The target is a bacterial protein containing a polymerase nucleotidyl transferase domain. Its site spans helices, strands and loops, with both hydrophobic and charged side chains, and the binder is a nanobody (VHH).

Target sequence: MNGTDREQLTKEHIIHLLRDRLPDLRARYGVRRIALYGSFARGEGSPNSDVDLLVELSQPLGLRFIALANEVENLLGRDVDIATFETFYRTKSDARKQHIATAIERDLTYVE

Starting nanobody: QVQLVESGGGLVRPGGSLRLSCAASGSIFFINIMGWYRQAPGKQRELVARIRRSGRAEYADSVKGRFTISRDNAKNAVYLQMNSLKPEDTAVYYCNAEERGIIRYNYWGQGTQVTVSS

Predicted structure:
């Protein structure tokens, strides 16, 4: 942990940290893609904001999903809300919840 | 379904201590945040303390230094140690659990009465 972990986190900083770690996350957890959404993706993040992430997994992780979430939280020095693209698509196909997925879709920023 | 079961409330004199406990039961869920809210007569429900899976905690200014929140992630349980209690702490205390992700689900306990009185 270095001094930059105590400063305000930005969208670009989050993307950089995730991009740098993506090969390791892919190898260990089968992470195919990561996308940022929510306040940080909109450039509206604050010191108290959570980092909202979607991940695409090559296979379900079960209890290892908690381990993945913990590693990402440690990497970013910030609490994360992490969900899968599978859950996102289910939400999008549900007529009562579709508006939530539509709002998220507008904010998505993929980690390349 | 997640159900929250609270315990530890009661009647205590000013300056005393109580420990509130709350455990989530039911289906296994990834519970991101757990916490305690309170509602005094004639007032709106207010945050007392909340704690993330990391252990990172947040407190209302009125309880800082007197209350300590902790959690046991394996049990999906949350605890509130309340020291140096004052009459103004009198309220119904509600356990809250938040499952976050695409859709945020909030679960609430039934509440436990804390009364601080001479």
């Amino acid at each position: 942990m270095n001094g930059t972990d105590r400063e305000q986190l930005t969208k670009e900083h989050i993307i950089h940290l995730l991009r740098d770690r993506l090969p390791d996350l892919r190898a260990r957890y089968g992470v195919r893609r990561i996308a940022l959404y929510g306040s940080f993706a909109r450039g509206e993040g604050s010191p108290n904001s959570d980092v909202d992430l979607l991940v695409e997994l090559s296979q379900p992780l079960g209890l290892r999903f908690i381990a993945l979430a913990n590693e990402v939280e440690n990497l970013l020095g910030r609490d994360v809300d992490i969900a899968t693209f599978e859950t996102f698509y289910r939400t999008k196909s549900d007529a009562r919840k579709q508006h939530i997925a539509t709002a998220i879709e507008r904010d998505l920023t993929y980690v390349e | 379904q997640v159900q929250l079961v609270e315990s530890g409330g009661g009647l205590v004199r000013p300056g005393g201590s109580l420990r509130l406990s709350c455990a989530a039961s039911g289906s296994i869920f990834f519970i991101n945040i757990m916490g305690w809210y309170r509602q005094a007569p004639g007032k709106q429900r207010e945050l007392v303390a909340r704690i993330r899976r990391s252990g990172r905690a947040e407190y209302a200014d009125s309880v800082k230094g007197r209350f300590t929140i902790s959690r046991d992630n394996a049990k999906n349980a949350v605890y509130l140690q309340m020291n140096s209690l004052k009459p103004e702490d009198t309220a119904v205390y509600y356990c809250n659990a938040e499952e976050r992700g695409i859709i945020r689900y909030n679960y609430w306990g039934q509440g436990t009465q804390v009364t601080v009185s001479s």

All structures and binding effects described here are computed, and none is measured. Numbering is sequential along each chain and follows no antibody scheme. Each round makes swaps in the reference, the best design so far, and is compared with it. The starting nanobody is the first reference.

## Round 1

N32L in CDR1 and I103L in CDR3 leave computed binding about level, so the reference stands. In the reference, binder Asn32 hydrogen-bonds to target Asp81, and binder Ile103 rests against target Lys97. Leucine cannot make that hydrogen bond, but the variant's pose is too uncertain to show what replaces it.

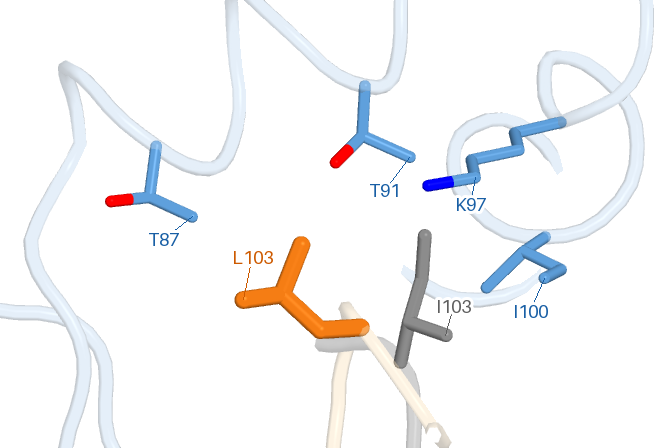
I103L near target Thr87, Thr91, Lys97 and Ile100, with the old side chain gray, the new one orange and target residues blue. Each close-up shows one of several predicted models, with close polar atoms joined by dashes; the discussion ignores those that don't recur across predictions.

## Round 2

With R52Y in CDR2 and I102V in CDR3, the nanobody is predicted to bind worse, and the pair is dropped. Binder Arg52 forms salt bridges with target Asp50 and Asp79, while binder Ile102 sits in a largely hydrophobic pocket of target Leu54, Ala83, Thr87, Phe88, Thr91 and Ile104. Tyrosine removes a charge and valine a methylene group. No reliable pose emerges, and their effects cannot be separated.

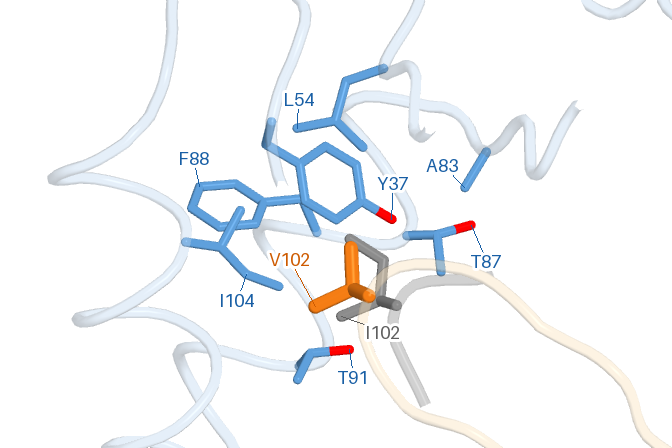
I102V among target Tyr37, Leu54, Ala83, Thr87, Phe88, Thr91 and Ile104.

## Round 3

The CDR1 swaps F30Y and N32D come out behind in the prediction and are discarded. Binder Phe30 lies on target Ile66 and Ala69, a nonpolar surface with little to offer a hydroxyl. Aspartate at binder position 32 could also repel target Asp81. Either explanation is an inference, as the variant cannot be placed with confidence.

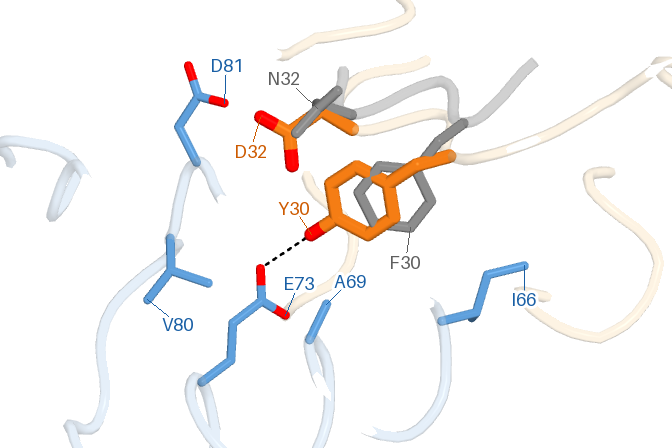
F30Y and N32D with target Ile66, Ala69, Glu73, Val80 and Asp81.

## Round 4

I102T alone is computed to be unfavorable and is not kept. Threonine retains the branched shape of isoleucine but brings a hydroxyl to the target pocket around Phe88 and Ile104. The new pose is unresolved, though burying a polar group there is a plausible cost.

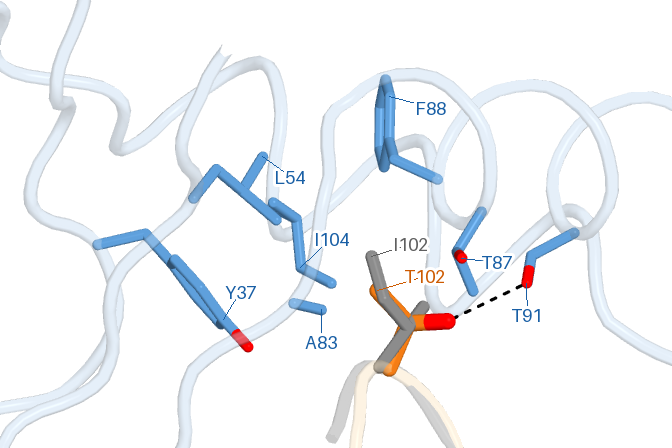
I102T with target Leu54, Ala83, Phe88, Ile104 and neighboring residues.

## Round 5

Computed binding goes down with S54D in CDR2 and I103M, so neither is retained. Binder Ser54 hydrogen-bonds to target Asp79, which an aspartate would probably repel. Methionine also changes the side chain facing target Lys97, and without a dependable pose the loss cannot be assigned to either swap.

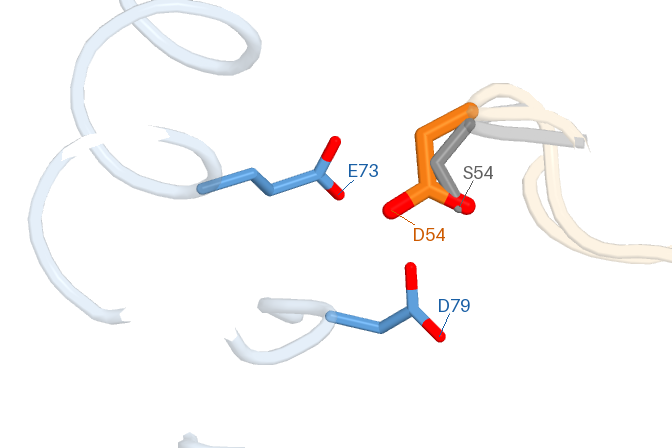
S54D laid onto the reference pose, beside target Glu73 and Asp79.

## Round 6

R52M scores below the reference and is set aside. Methionine is long and flexible like arginine, but cannot form its salt bridges to target Asp50 and Asp79. Although the variant's placement is uncertain, this single swap suggests that the charged end of binder Arg52 matters.

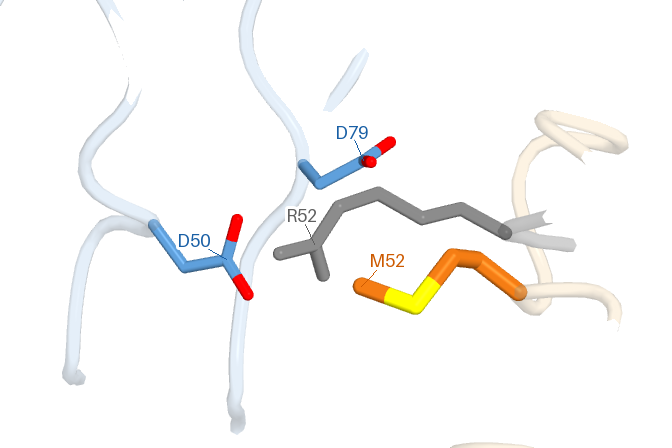
R52M beside target Asp50 and Asp79.

## Round 7

R52Y combined with R100S in CDR3 is predicted to bind worse, leaving the reference unchanged. Binder Arg100 forms salt bridges with target Asp50 and Asp81, so both swaps withdraw positive charge from the same acidic patch. No trustworthy pose results, and the share of each swap is unknown.

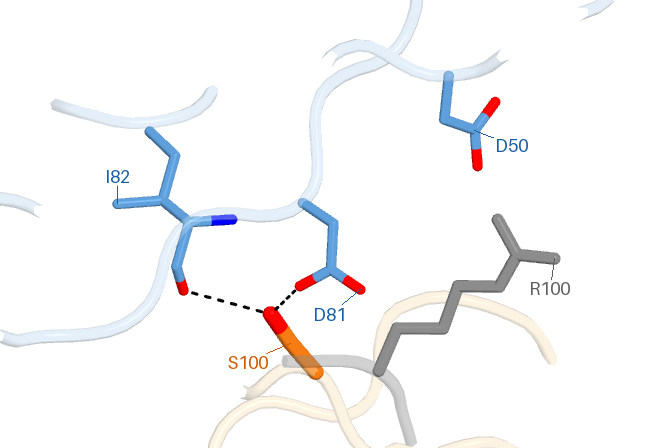
R100S near target Asp50, Asp81 and Ile82.

## Round 8

N32F with R100S comes out ahead in the prediction and becomes the reference. Binder Phe32 trades a hydrogen bond to target Asp81 for broad contact with Asp50, Asp79, Val80 and Asp81. Binder Ser100 hydrogen-bonds to Asp81 in place of the former salt bridges.

CDR2 also rearranges its contacts. Binder Arg56 gains a salt bridge to target Asp50 and a hydrogen bond to the Asn48 backbone, and no longer sits near the like-charged target Arg78. Binder Arg52 loses its bridge to target Asp79. The smaller serine may make room for the ring, but neither swap is tested alone.

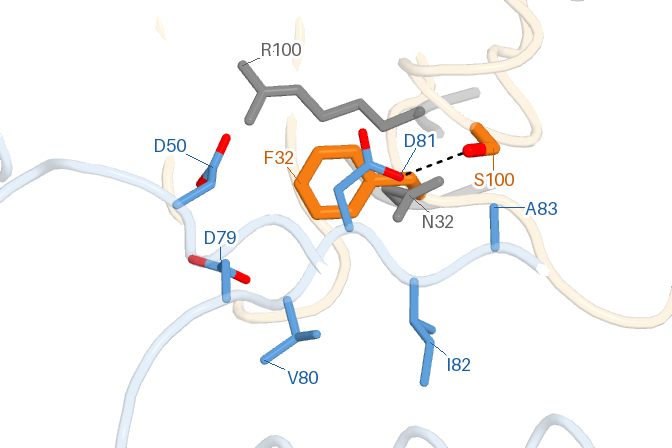
N32F and R100S with target Asp50, Asp79, Val80, Asp81, Ile82 and Ala83.

## Round 9

F29T in CDR1 scores about the same as the reference and is not adopted. Binder Phe29 touches target Gly62, whereas threonine makes no lasting contact. Elsewhere, binder Ile103 settles against target Lys97, and binder Arg104 gains a salt bridge to target Asp52. The ring's contact appears dispensable or compensated.

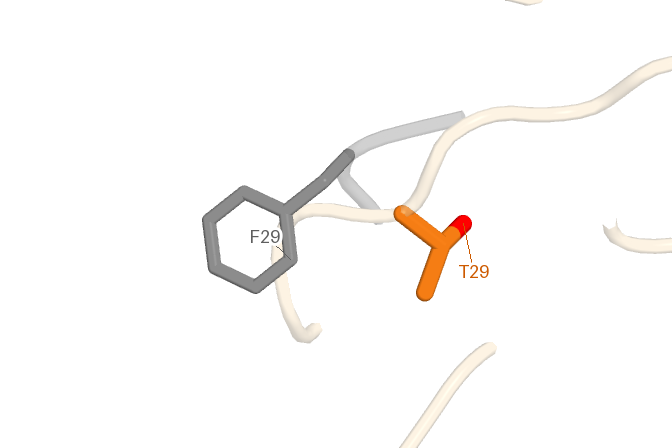
F29T, with the old binder laid onto the new pose and no target residue close enough to draw.

## Round 10

R53E in CDR2 is predicted to bind far worse and is rejected. Binder Arg53 hydrogen-bonds to target Asn70 and forms a salt bridge with Glu73. Reversing the charge likely turns that attraction into repulsion, and the variant has no credible pose.

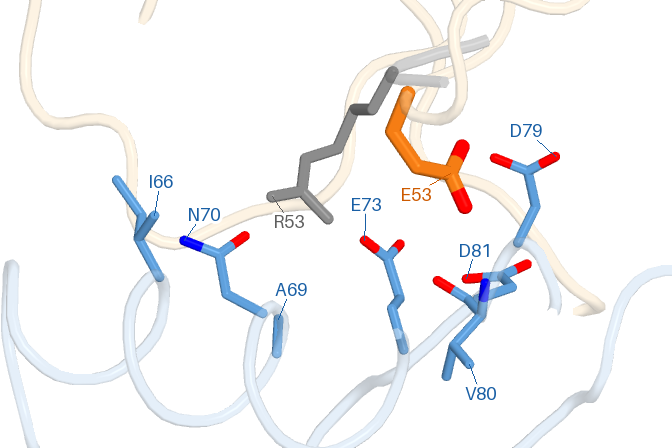
R53E laid onto the reference pose, near target Asn70, Glu73 and Asp79.

## Round 11

F29N leaves computed binding essentially unchanged, and the reference stays. Like threonine, asparagine gives up the contact with target Gly62, and the same CDR3 contacts appear. Binder position 29 thus seems to tolerate small polar residues.

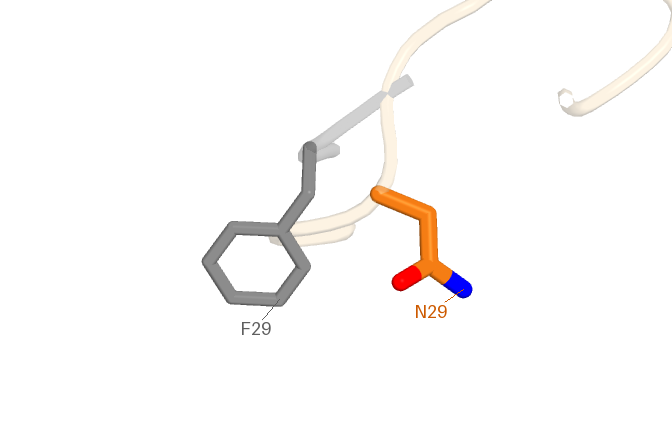
F29N, with the old binder laid onto the new pose and no target residue near enough to show.

## Round 12

With R56V in CDR2 and I102E, computed binding goes down sharply, and both are discarded. Valine cannot reproduce the bonds from binder Arg56 to target Asn48, Asp50 and Asp79. Glutamate brings a charge to where binder Ile102 meets target Tyr37, Phe88 and Ile104. Either could be costly, and the pose is too doubtful to distinguish them.

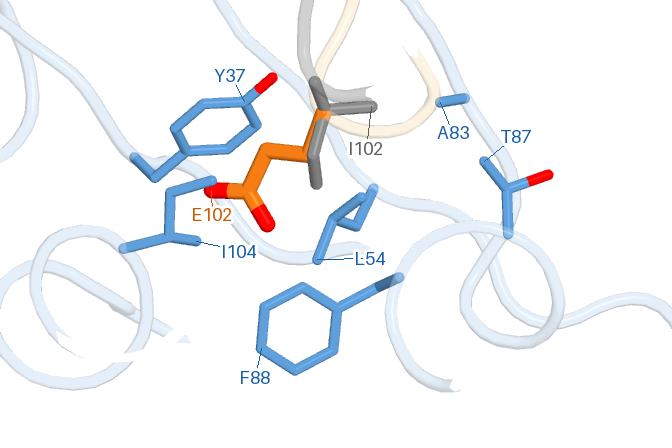
I102E laid onto the reference pose, among target Tyr37, Leu54, Ala83, Thr87, Phe88 and Ile104.

## Round 13

R52H and R56K together score far below the reference and go no further. The binder's two arginines engage target Asp50 and Asp79. Histidine is shorter and mostly neutral, while lysine keeps the charge but lacks arginine's flat array of hydrogen-bond donors. Reach and geometry may therefore matter, although no firm pose supports this reading.

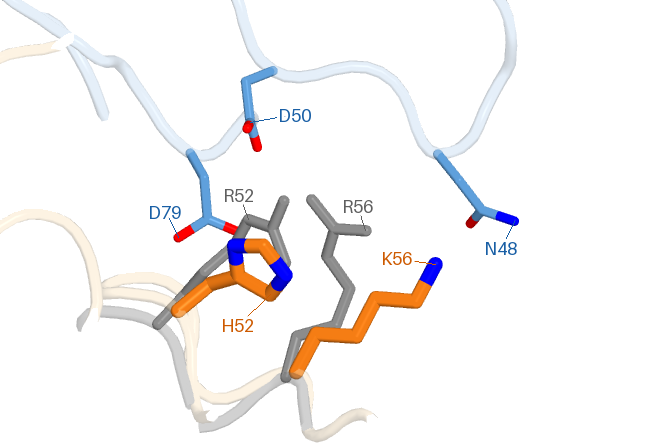
R52H and R56K laid onto the reference pose, with target Asn48, Asp50 and Asp79.

## Round 14

The CDR3 swaps S100N and I103T are computed to be favorable, and the variant becomes the reference. Binder Asn100 only grazes target Asp81 and Ala83, losing serine's hydrogen bond, while binder Thr103 keeps the backbone hydrogen bond to target Lys97. Binder Ser54 gains a backbone hydrogen bond to target Asp79, and binder Ile102 reaches target Thr91. The swapped residues' own contacts do not explain the gain, which may reflect how the loops settle.

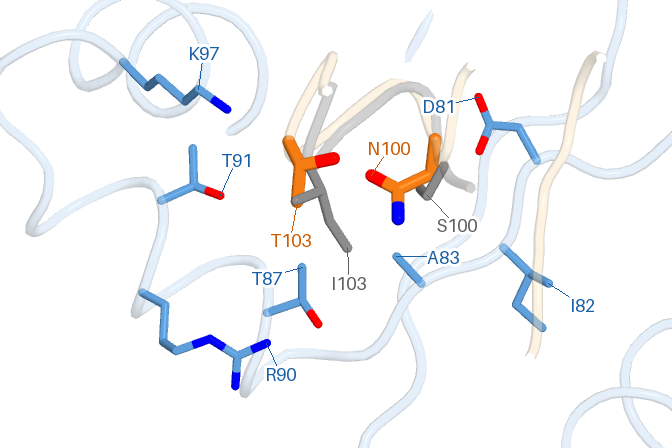
S100N and I103T near target Asp81, Ala83, Thr91 and Lys97.

## Round 15

G101R and T103W in CDR3 come out behind in the prediction and are not carried forward. Binder Arg101 keeps glycine's backbone hydrogen bond to target Asp81 and adds salt bridges to target Asp50, Asp52 and Asp81. Binder Trp103 spreads over target Arg90, Thr91 and Lys97, while binder Phe32 loses contact with target Asp79. These mostly richer contacts do not account for the decline, though crowding or loop strain might.

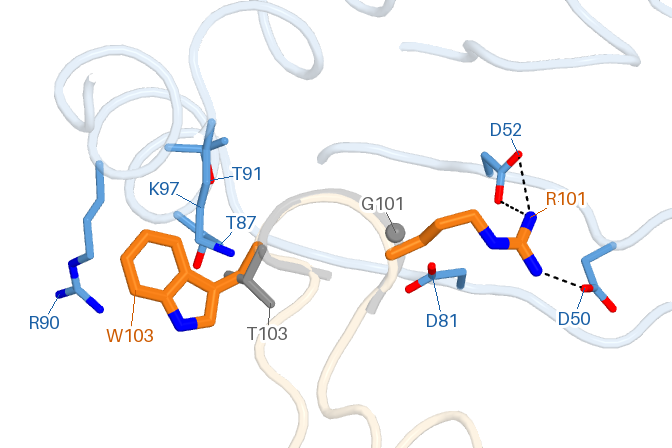
G101R and T103W with target Asp50, Asp52, Asp81, Arg90, Thr91 and Lys97.

## Round 16

I102V alone is predicted to bind better and becomes the reference. Binder Val102 keeps contact with target Ala83, Thr87, Phe88 and Ile104 but gives up Tyr37, Leu54 and Thr91, and binder Phe30 gains contact with target Ile66. A smaller side chain that remains nonpolar may let the nanobody seat more comfortably. This hints that R52Y drove the loss in round 2, although the background differs.

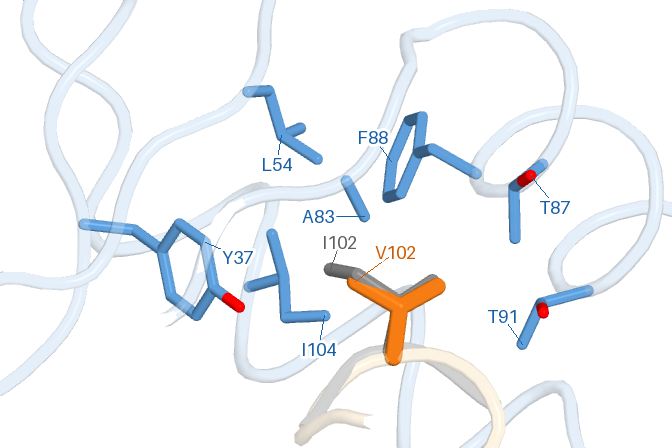
I102V in the target pocket that includes Ala83, Thr87, Phe88 and Ile104.

## Round 17

R52Y with E99M in CDR3 scores far below the reference, which is retained. Binder Glu99 has no persistent target contact, whereas binder Arg52 lies against target Asp50 and Asp79 and forms a salt bridge with Asp50. Losing that bridge is the likelier cause, but the pose is indeterminate and an indirect effect of methionine remains possible.

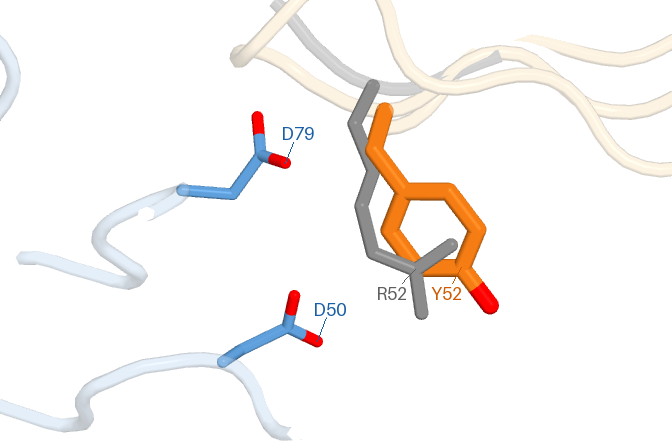
R52Y laid onto the reference pose, beside target Asp50 and Asp79.

## Round 18

For R52Y with N100S, computed binding goes down steeply, and the pair is dropped. Binder Tyr52 touches target Asp79 but loses Asp50, while binder Ser100 only brushes target Asp81, much as asparagine does. CDR1 contacts shift too, with binder Phe29 replacing Ile28 on target Leu63 and binder Phe30 leaving target Ile66. The lost salt bridge probably contributes, as every variant lacking binder Arg52 falls behind.

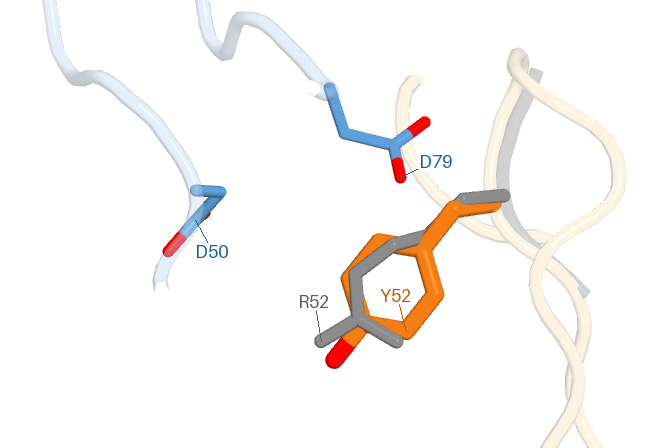
R52Y with target Asp50 and Asp79.

## Final design

The best design is that of round 16, carrying N32F, R100N, I102V and I103T relative to the start. It is predicted to bind far better than the starting nanobody, with moderate confidence in the modelled interface.

Final sequence: QVQLVESGGGLVRPGGSLRLSCAASGSIFFIFIMGWYRQAPGKQRELVARIRRSGRAEYADSVKGRFTISRDNAKNAVYLQMNSLKPEDTAVYYCNAEENGVTRYNYWGQGTQVTVSS

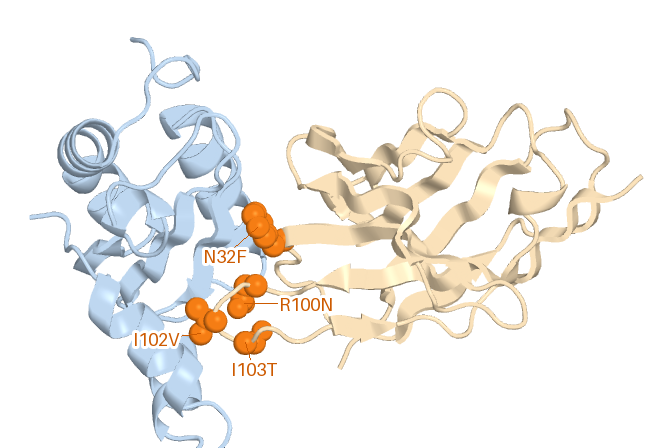
The final complex, with the target pale blue, the binder pale orange and side chains that differ from the start as orange spheres.

## What the predictions favor

The predictions favor arginines in CDR2 facing the target's acidic residues: binder Arg52 at Asp50, Arg53 at Glu73, and Arg56 at Asp50 and Asp79. Single swaps support Arg52 and Arg53, while the evidence for Arg56 comes from pairs. Binder Ser54 supplies hydrogen bonds to target Asp79.

Nonpolar contacts complete the interface. Binder Phe30 covers target Phe65, Ile66, Ala69 and Ile82, and binder Phe32 lies across target Asp79 to Asp81. The target pocket at Phe88 and Ile104 favors a compact hydrophobic residue at binder position 102, with valine ahead of isoleucine. Modest, neutral residues at binder positions 100 and 103 flank Gly101 and its backbone bond to target Asp81, and binder position 29 is permissive.

The predictions argue against removing the CDR2 arginines, placing acids opposite the target's acids, putting polar groups in the pocket, and enlarging binder positions 101 and 103 together, even when that adds contacts.